The site on this target, a response regulator with a CheY-like receiver domain and a winged-helix DNA-binding domain, posed a mixed chemical problem. Its largely helical surface set nonpolar side chains among arginines and other polar groups, so a binder had to cover greasy patches without stranding the charges beside them.

Target sequence: MATILIIDDSPTDVRVFTTLLERAGHQVVAVSSAEEGIERVRTDMPNLVIMDVIMPGMNGFQATRTLTRDPKTQNVPIVMITTKSMETDRVWGLRQGARAFITKPVNEKELLACINELLPSEK

Starting antibody Fv: VH: EVQLQESGPGLVKPGGSLSLSCAASGFTFSDYWMSWVRQTPERGLEWVAYINYRGDVAYAPSTVKGRFTVSRDNAKNTLYLQMNSLTSEDTAVYYCAAEKGRGDTAFDYWGQGTLVTVSS VL: DIQMTQSPASLSASVGDRVTITCRASENIDDYLAWYQQKPGKSPKLLVYNADSLYEGVPSRFSGSGSGTDFSLTISSLQPEDFATYYCQHGYGATITFGSGTKLEIK

Predicted starting complex, target first:
């Protein structure tokens, strides 16, 4: 149905999210760095991005800001998924342009509901 | 063309309450983060509060002390500020302001301001 | 809280002069800094965002620079309409703080 890009440097988390999203009928592409993820969004224009916050080099807040400041990519919805659980982290992620912020460990139903709300309703 | 227009009463006694509103037009209000900013000659510009498109809020620490509440009605394109327990220190021009929320955290649009006077 | 120290508090200059106004943050705010112009009786107008990005419709004689803690606004050749008060503003983290302002007056 939709193409989802995962930007997450954790192979374990990538596997969990990929399995869950493919079972839900989505195509999944994964990259392990923010820099690679930004280039992939610009090239492929996925329907949605799942963004990890804590990564070596550029972090997920910076990556989200980069994508939302670019007119070409600013409309691609970004869902941040992270171990960061402080209210200030959530608000900061939203201020960078994320459409949602989910704390790990991820509830499967919560994630799928969030993604479905943000994806286009057309088939 | 974008317009932000503040309203509300201009004069209140110390200890009183006042509700301000700001009517928005010319942009998709529900996509914007909205703020109240106030100004006096002595203190200059002071951010008071914001509310984002999801309803998350934050308050300036000196202002927040449980006295002010920001809210919005996206169906009416209207921002609100409820101010309680007012003192003379709350006398200021109050602006409503909007930011595009593209990671730049700057106020793109400003209202004309409304004077709130707290005086006995 | 992040404090913004703006200087000078006031400045006298002539039409045609080059002026620079500075703003210093008490902590690293990357480039989350904006500059505003305000004339008496009017609301502020955004001039520069992200420290060095010129807002649409702002004359090219205005420029911003800096990152981290030290920032400046430069007007390369003052015009009569530039006599106003200028404010910096950070938007890093949970709160927003304005500088105290710089009043630019005609000499």
């Amino acid at each position: 149905m939709a193409t989802i890009l995962i930007i997450d440097d954790s192979p374990t988390d990538v596997r969990v999210f990929t399995t869950l999203l493919e079972r839900a009928g989505h195509q999944v592409v994964a990259v392990s760095s923010a820099e690679e993820g930004i280039e992939r969004v610009r090239t492929d224009m996925p329907n949605l991005v799942i963004m990890d916050v804590i990564m070596p080099g550029m972090n997920g807040f910076q990556a989200t800001r980069t994508l939302t400041r670019d007119p070409k990519t600013q409309n691609v919805p970004i869902v941040m998924i992270t171990t960061k659980s402080m209210e200030t982290d959530r608000v900061w992620g939203l201020r960078q342009g994320a459409r949602a912020f989910i704390t790990k460990p991820v509830n499967e139903k919560e994630l799928l509901a969030c993604i479905n709300e943000l994806l286009p309703s057309e088939k | 063309e974008v317009q932000l227009q503040e309203s509300g009463p201009g004069l209140v006694k110390p200890g009183g309450s006042l509700s301000l509103s700001c009517a928005a037009s010319g942009f998709t209000f529900s996509d914007y983060w909205m703020s109240w900013v106030r100004q006096t000659p002595e203190r200059g510009l002071e951010w008071v509060a914001y509310i984002n498109y999801r309803g998350d809020v934050a308050y300036a620490p000196s202002t927040v002390k449980g006295r002010f509440t920001v809210s919005r009605d996206n169906a009416k394109n209207t921002l609100y500020l409820q101010m309680n327990s007012l003192t003379s220190e709350d006398t200021a021009v109050y602006y409503c302001a909007a930011e595009k929320g593209r990671g730049d955290t700057a106020f793109d649009y400003w209202g004309q301001g409304t004077l709130v006077t707290v005086s006995s | 809280d992040i404090q913004m120290t703006q200087s000078p508090a006031s400045l006298s200059a002539s039409v045609g002069d080059r002026v620079t106004i500075t703003c210093r943050a008490s902590e690293n705010i990357d480039d989350y800094l904006a500059w505003y112009q305000q004339k008496p009786g009017k609301s502020p107008k955004l001039l520069v965002y992200n420290a060095d990005s010129l807002y649409e419709g702002v004359p090219s004689r205005f420029s911003g620079s800096g990152s981290g803690t030290d920032f400046s606004l430069t007007i390369s050749s003052l015009q009569p309409e530039d006599f106003a008060t200028y404010y910096c503003q950070h938007g890093y983290g949970a709160t927003i703080t304005f500088g105290s302002g710089t009043k630019l007056e005609i000499k």

All structures were predicted, and all binding outcomes were inferred from them rather than measured. Numbering is sequential along each chain; binder residues are marked VH or VL, and unmarked residues belong to the target. Each mutant was made from the baseline, the best design up to that point.

## Mutant 1

VH Y50F removed the hydroxyl from a CDR-H2 ring lying against V91 and R95. The mutant was predicted to bind about equally well and was not kept. Phenylalanine preserved both contacts, suggesting that the hydroxyl added little.

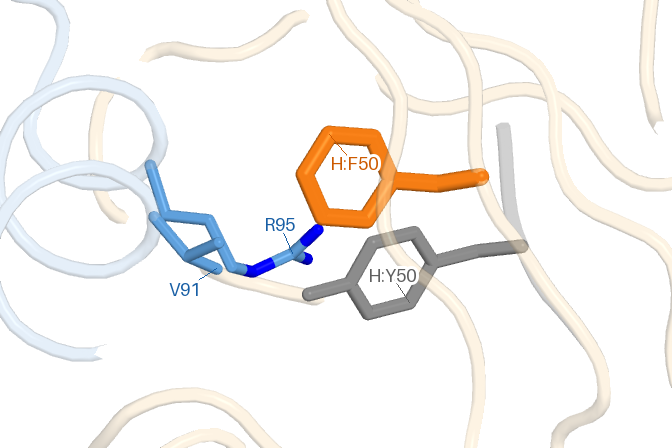
VH Y50F beside V91 and R95, with the old side chain gray, the new one orange and target residues blue. Each close-up shows one of several predicted models, with close polar atoms joined by dashes; only those that persist from model to model count as bonds in the text.

## Mutant 2

VH G101M was combined with VL G91A/Y92G. VH G101 had grazed R95 and G97, VL G91 had brushed W92 and R95, and VL Y92 had rested on W92. The prediction was a far poorer binder, and the baseline stood. No reliable pose emerged, although crowding at the former glycines or loss of the ring could have contributed.

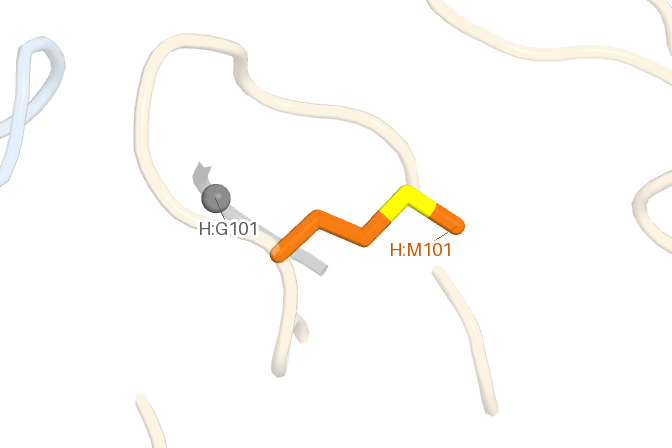
VH G101M, with no target residue near enough to draw.

## Mutant 3

VH W33H shrank a CDR-H1 ring that had covered V91, L94 and R95. The modelled grip was tighter than before, and this became the baseline. Histidine lay against L94 and hydrogen-bonded to its backbone. VH N52 also met L94, VH D56 settled against R90, and VH G101 formed a backbone-to-backbone hydrogen bond with G97. The smaller ring may have let neighbouring loops approach more closely.

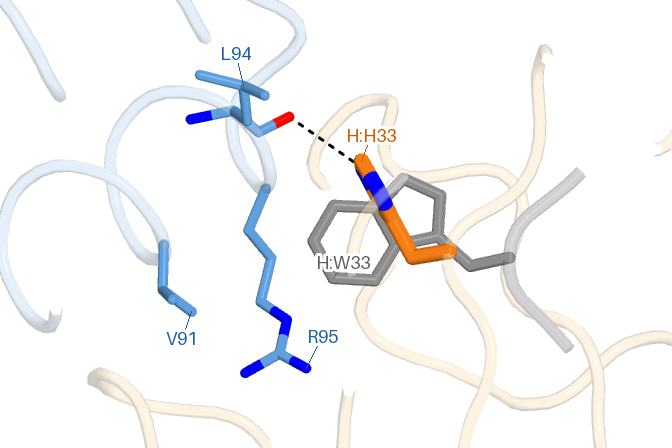
VH W33H with V91, L94 and R95.

## Mutant 4

VH D56N/E99D/R102L altered an aspartate paired with R90 near E87, a glutamate paired with R95, and an arginine skimming the surface around T68 and Q74. The mutant was computed to be a much weaker binder and was dropped. Disrupted salt bridges were a plausible cause, but there was no dependable pose to show this.

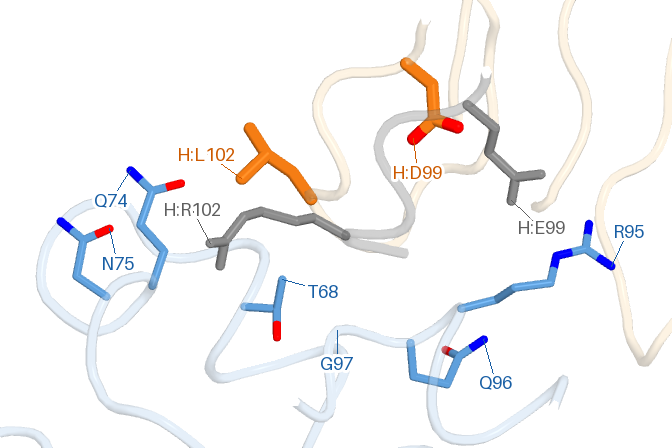
VH E99D/R102L with T68, Q74, N75, R95, Q96 and G97.

## Mutant 5

VH T105D placed a charge at a CDR-H3 position that had leaned on R95. The mutant was predicted to bind far worse and was discarded. Aspartate formed salt bridges with R65 and R95, and some contacts appeared elsewhere, but VH H33 and VH R54 stopped packing against L94 and VH Y53 lost its bond to the A98 backbone. The ion pairs perhaps failed to repay this rearrangement and the cost of dehydrating a carboxylate.

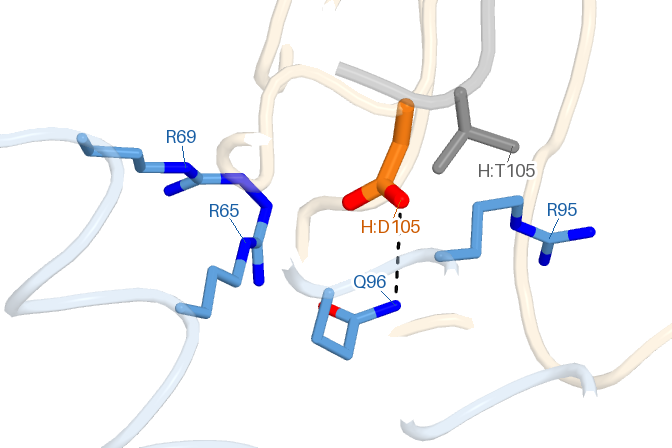
VH T105D among R65, R69, R95 and Q96.

## Mutant 6

VH Y53N/G55R/E99D changed a tyrosine bonded to the A98 backbone, a glycine without lasting contacts, and the glutamate paired with R95. Modelling indicated a far poorer binder, so the baseline was retained. The pose was uncertain, leaving the individual effects unresolved.

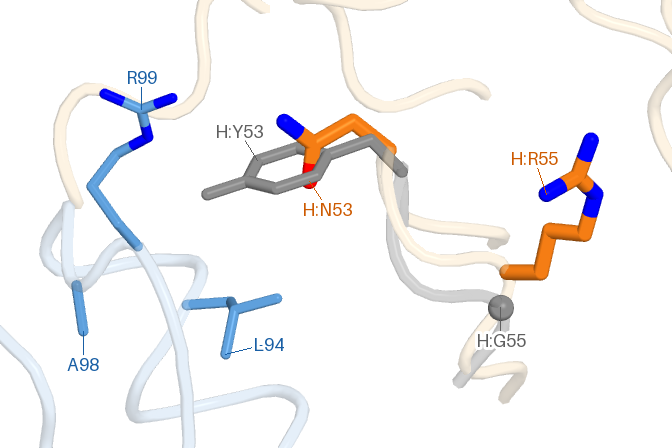
VH Y53N/G55R laid onto the baseline pose, near L94, A98 and R99.

## Mutant 7

VH Y50M with VL D31V/Y92L replaced, respectively, the ring on V91 and R95, an aspartate bridging R65 and R69, and the ring on W92. The predicted grip was far looser, and the swaps were dropped. No pose could be trusted, but losing aromatic surface and charge pairing together was a possible explanation.

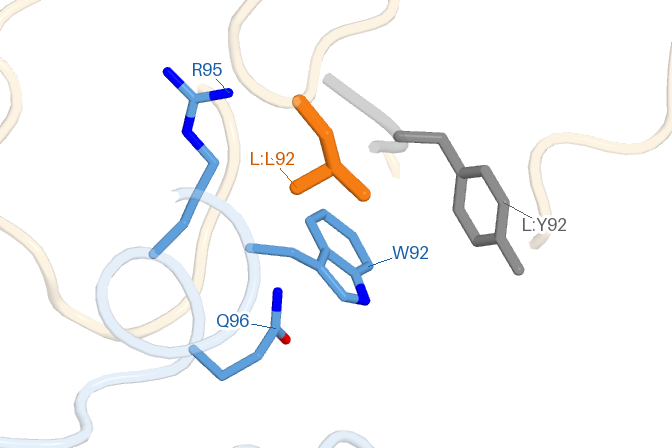
VL Y92L laid onto the baseline pose, near W92, R95 and Q96.

## Mutant 8

VH E99D alone shortened the salt-bridge partner of R95 by one methylene. It was computed to be a much weaker binder and was not kept. No convincing pose remained, suggesting that the carboxylate needed glutamate's reach. This swap could also have sufficed to explain mutants 4 and 6.

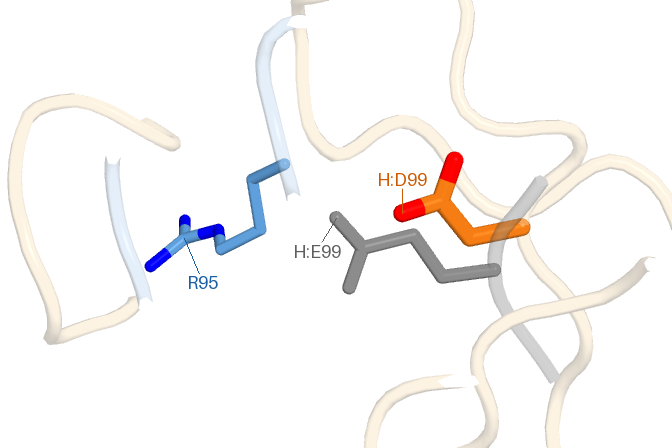
VH E99D beside R95.

## Mutant 9

VH N52L/G55N/V57T remodelled CDR-H2, where the asparagine had touched L94, the glycine had no steady partner, and the valine backbone had hydrogen-bonded to E87. The mutant was predicted to bind better and became the baseline. All three new residues met L94, while VH L52 also reached R95 and VH T57 hydrogen-bonded to R90. VH Y59 settled onto E87 and T88. Broader packing apparently outweighed the loss of the VH H33 contacts with L94 and the VH Y53 bond to A98, as well as VH R54 nearing the like-charged R99. No single swap could be credited.

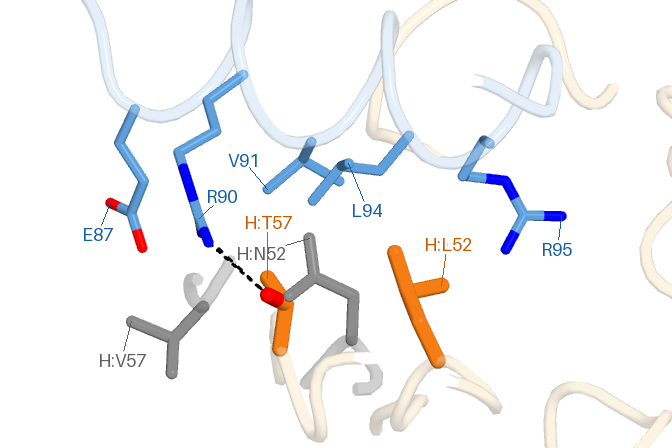
VH N52L/V57T with E87, R90, V91, L94 and R95.

## Mutant 10

VH Y50Q/T105Y with VL I96W removed the ring on V91 and R95 and enlarged two residues that had only grazed R95. The prediction was a far poorer binder, and the baseline stood. VH Q50 hydrogen-bonded to R95, as did the VL G93 and VL A94 backbones; VL W96 lay against R95, and VH Y105 against R65. However, VH L52 left R95, VH T57 lost its bond to R90, and VH Y59 left T88. Remodelling around R95 may have unseated CDR-H2.

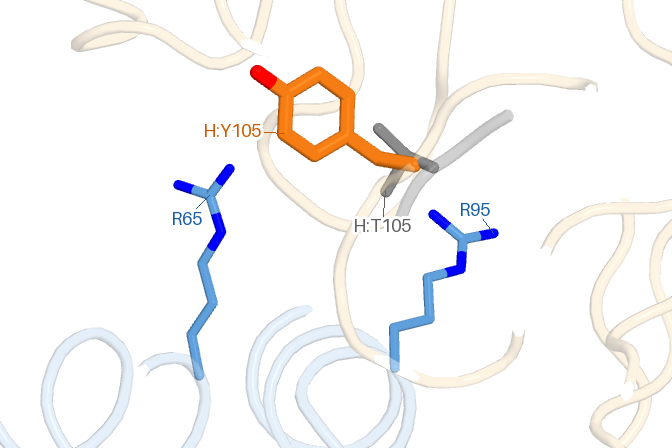
VH T105Y with R65 and R95.

## Mutant 11

VH R102L/T105Y exchanged an arginine resting on T68 and a threonine in marginal contact with R95. The modelled grip tightened, and both swaps were carried forward. VH L102 made only glancing contacts, whereas VH Y105 lay against R65, R69, W92 and Q96 and hydrogen-bonded to R69 and Q96. The VH G103 backbone switched from R65 to R69, and the VL G91 and VL G93 backbones bonded to R95. Tyrosine's ring and hydroxyl seemed suited to this mixed patch, although neither swap was tested alone and each had appeared in a poorer combination.

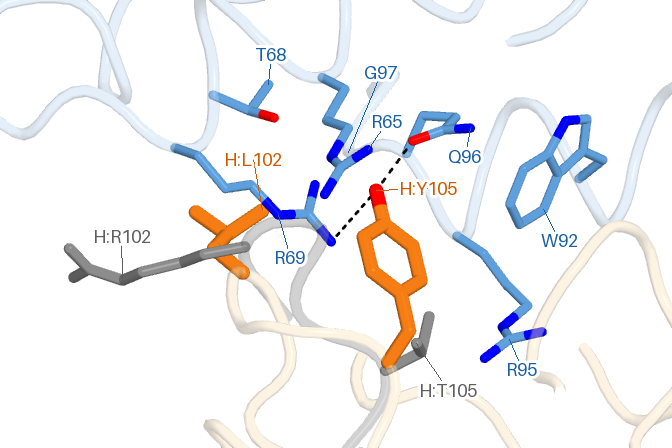
VH R102L/T105Y with R65, T68, R69, W92, R95, Q96 and G97.

## Mutant 12

VH Y59M accompanied VL Y32Q/I96L. VH Y59 had covered E87, T88 and V91; VL Y32 had lain on R65 and W92 and hydrogen-bonded to R65 and Q96; VL I96 had brushed R95. The mutant was computed to be a weaker binder and was set aside. Methionine kept only V91, glutamine kept the packing but not the hydrogen bonds, and leucine remained peripheral. VH Y105 also left W92. Flexible chains were probably incomplete substitutes for the rings.

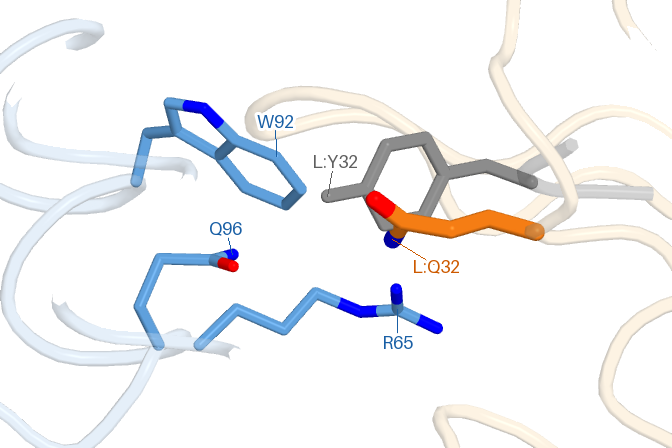
VL Y32Q with R65, W92 and Q96.

## Mutant 13

VH L102D introduced an acid where leucine had skimmed T68, R69, Q74 and G97. The mutant was predicted to bind worse, so leucine stayed. Aspartate met T68 and hydrogen-bonded to Q74, but VH G103 and VH Y105 lost their hold on R69. The new contacts may have drawn CDR-H3 out of a more useful position.

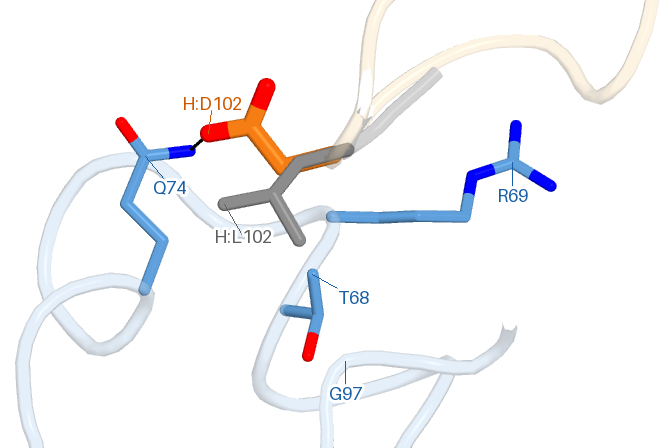
VH L102D with T68, R69, Q74 and G97.

## Mutant 14

VL A94G removed a CDR-L3 methyl group seated on T88 and V91. Modelling indicated a poorer binder, and alanine was retained. Glycine scarcely reached that surface, and VH Y105 no longer packed against R69. Lost packing and added flexibility presumably outweighed new hydrogen bonds from VH Y50 to R95 and from VH N55 to the R99 backbone.

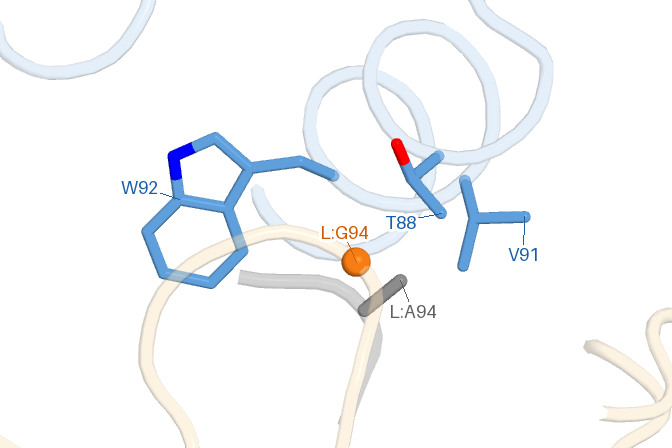
VL A94G with T88, V91 and W92.

## Mutant 15

VH L52V/T57S with VL D31E trimmed a leucine on L94 and R95 and a threonine on L94, and lengthened the acid paired with R65. The predicted grip was much looser, leaving the baseline unchanged. Valine retained only L94, serine traded L94 for a hydrogen bond to R90, and glutamate merely grazed R65. VH K65 also lost its salt bridge to E87. Thinner packing and broken ion pairs probably both contributed.

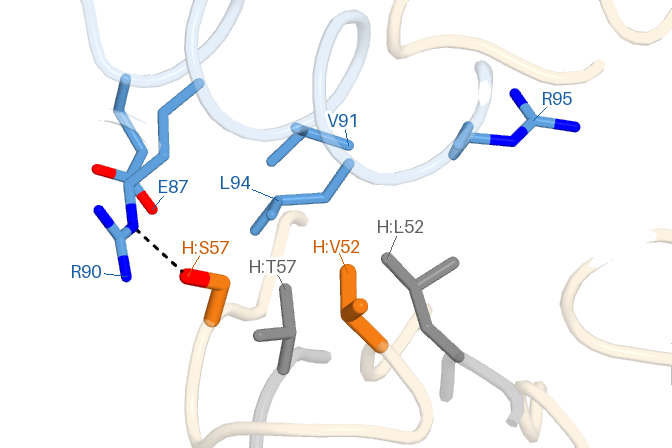
VH L52V/T57S with E87, R90, V91, L94 and R95.

## Mutant 16

VH G101R/Y105W with VL Y92L changed a glycine brushing R69 and R95, the tyrosine set among R65, R69, W92 and Q96, and the CDR-L3 ring on W92. The mutant was computed to be a much weaker binder and was discarded. Arginine hardly engaged R95, and leucine still met W92. Tryptophan packed broadly and bonded to the R95 backbone, but lost W92 and the hydrogen bonds to R69 and Q96; VH G103 also released R69. These losses, or the extra positive charge near target arginines, may have been responsible.

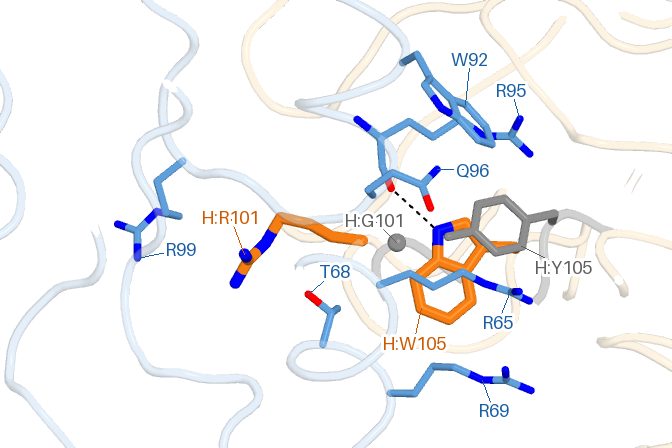
VH G101R/Y105W with R65, T68, R69, W92, R95, Q96 and R99.

## Final design and site preferences

The best design was mutant 11, which carried VH W33H/N52L/G55N/V57T/R102L/T105Y and an unchanged VL. Its interface was modelled with confidence, and it was predicted to bind far better than the start.

Final sequence: VH: EVQLQESGPGLVKPGGSLSLSCAASGFTFSDYHMSWVRQTPERGLEWVAYILYRNDTAYAPSTVKGRFTVSRDNAKNTLYLQMNSLTSEDTAVYYCAAEKGLGDYAFDYWGQGTLVTVSS VL: DIQMTQSPASLSASVGDRVTITCRASENIDDYLAWYQQKPGKSPKLLVYNADSLYEGVPSRFSGSGSGTDFSLTISSLQPEDFATYYCQHGYGATITFGSGTKLEIK

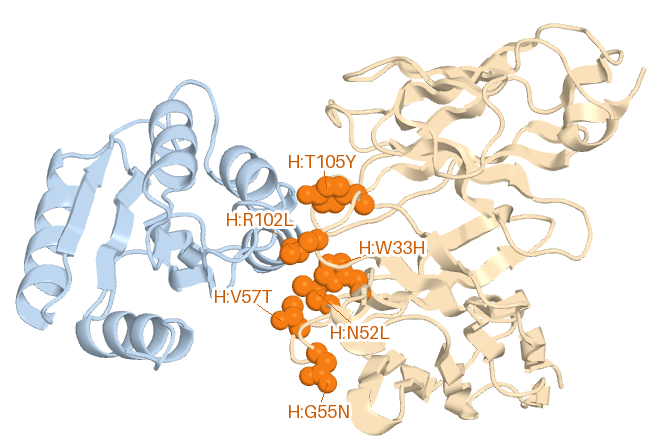
The final complex, with the target pale blue, the binder pale orange and side chains differing from the start as orange spheres.

The predictions favored precisely placed acids: glutamate at VH 99 for R95 and, less directly tested, aspartate at VL 31 for R65. They favored covering V91, L94 and their neighbours with aromatic rings at VH 50 and VH 59, leucine at VH 52, threonine at VH 57 and alanine at VL 94, with histidine preferred to tryptophan at VH 33. Tyrosines at VH 105, VL 32 and VL 92 carried the patch formed by R65, R69, W92 and Q96. Many of these preferences rested on combined swaps.

The clearest changes to avoid were shortening VH E99, placing aspartate at VH 102 or VH 105, and removing the VL A94 methyl. Despite the site's many arginines, the predictions favored preserving packing and existing hydrogen bonds over adding negative charge.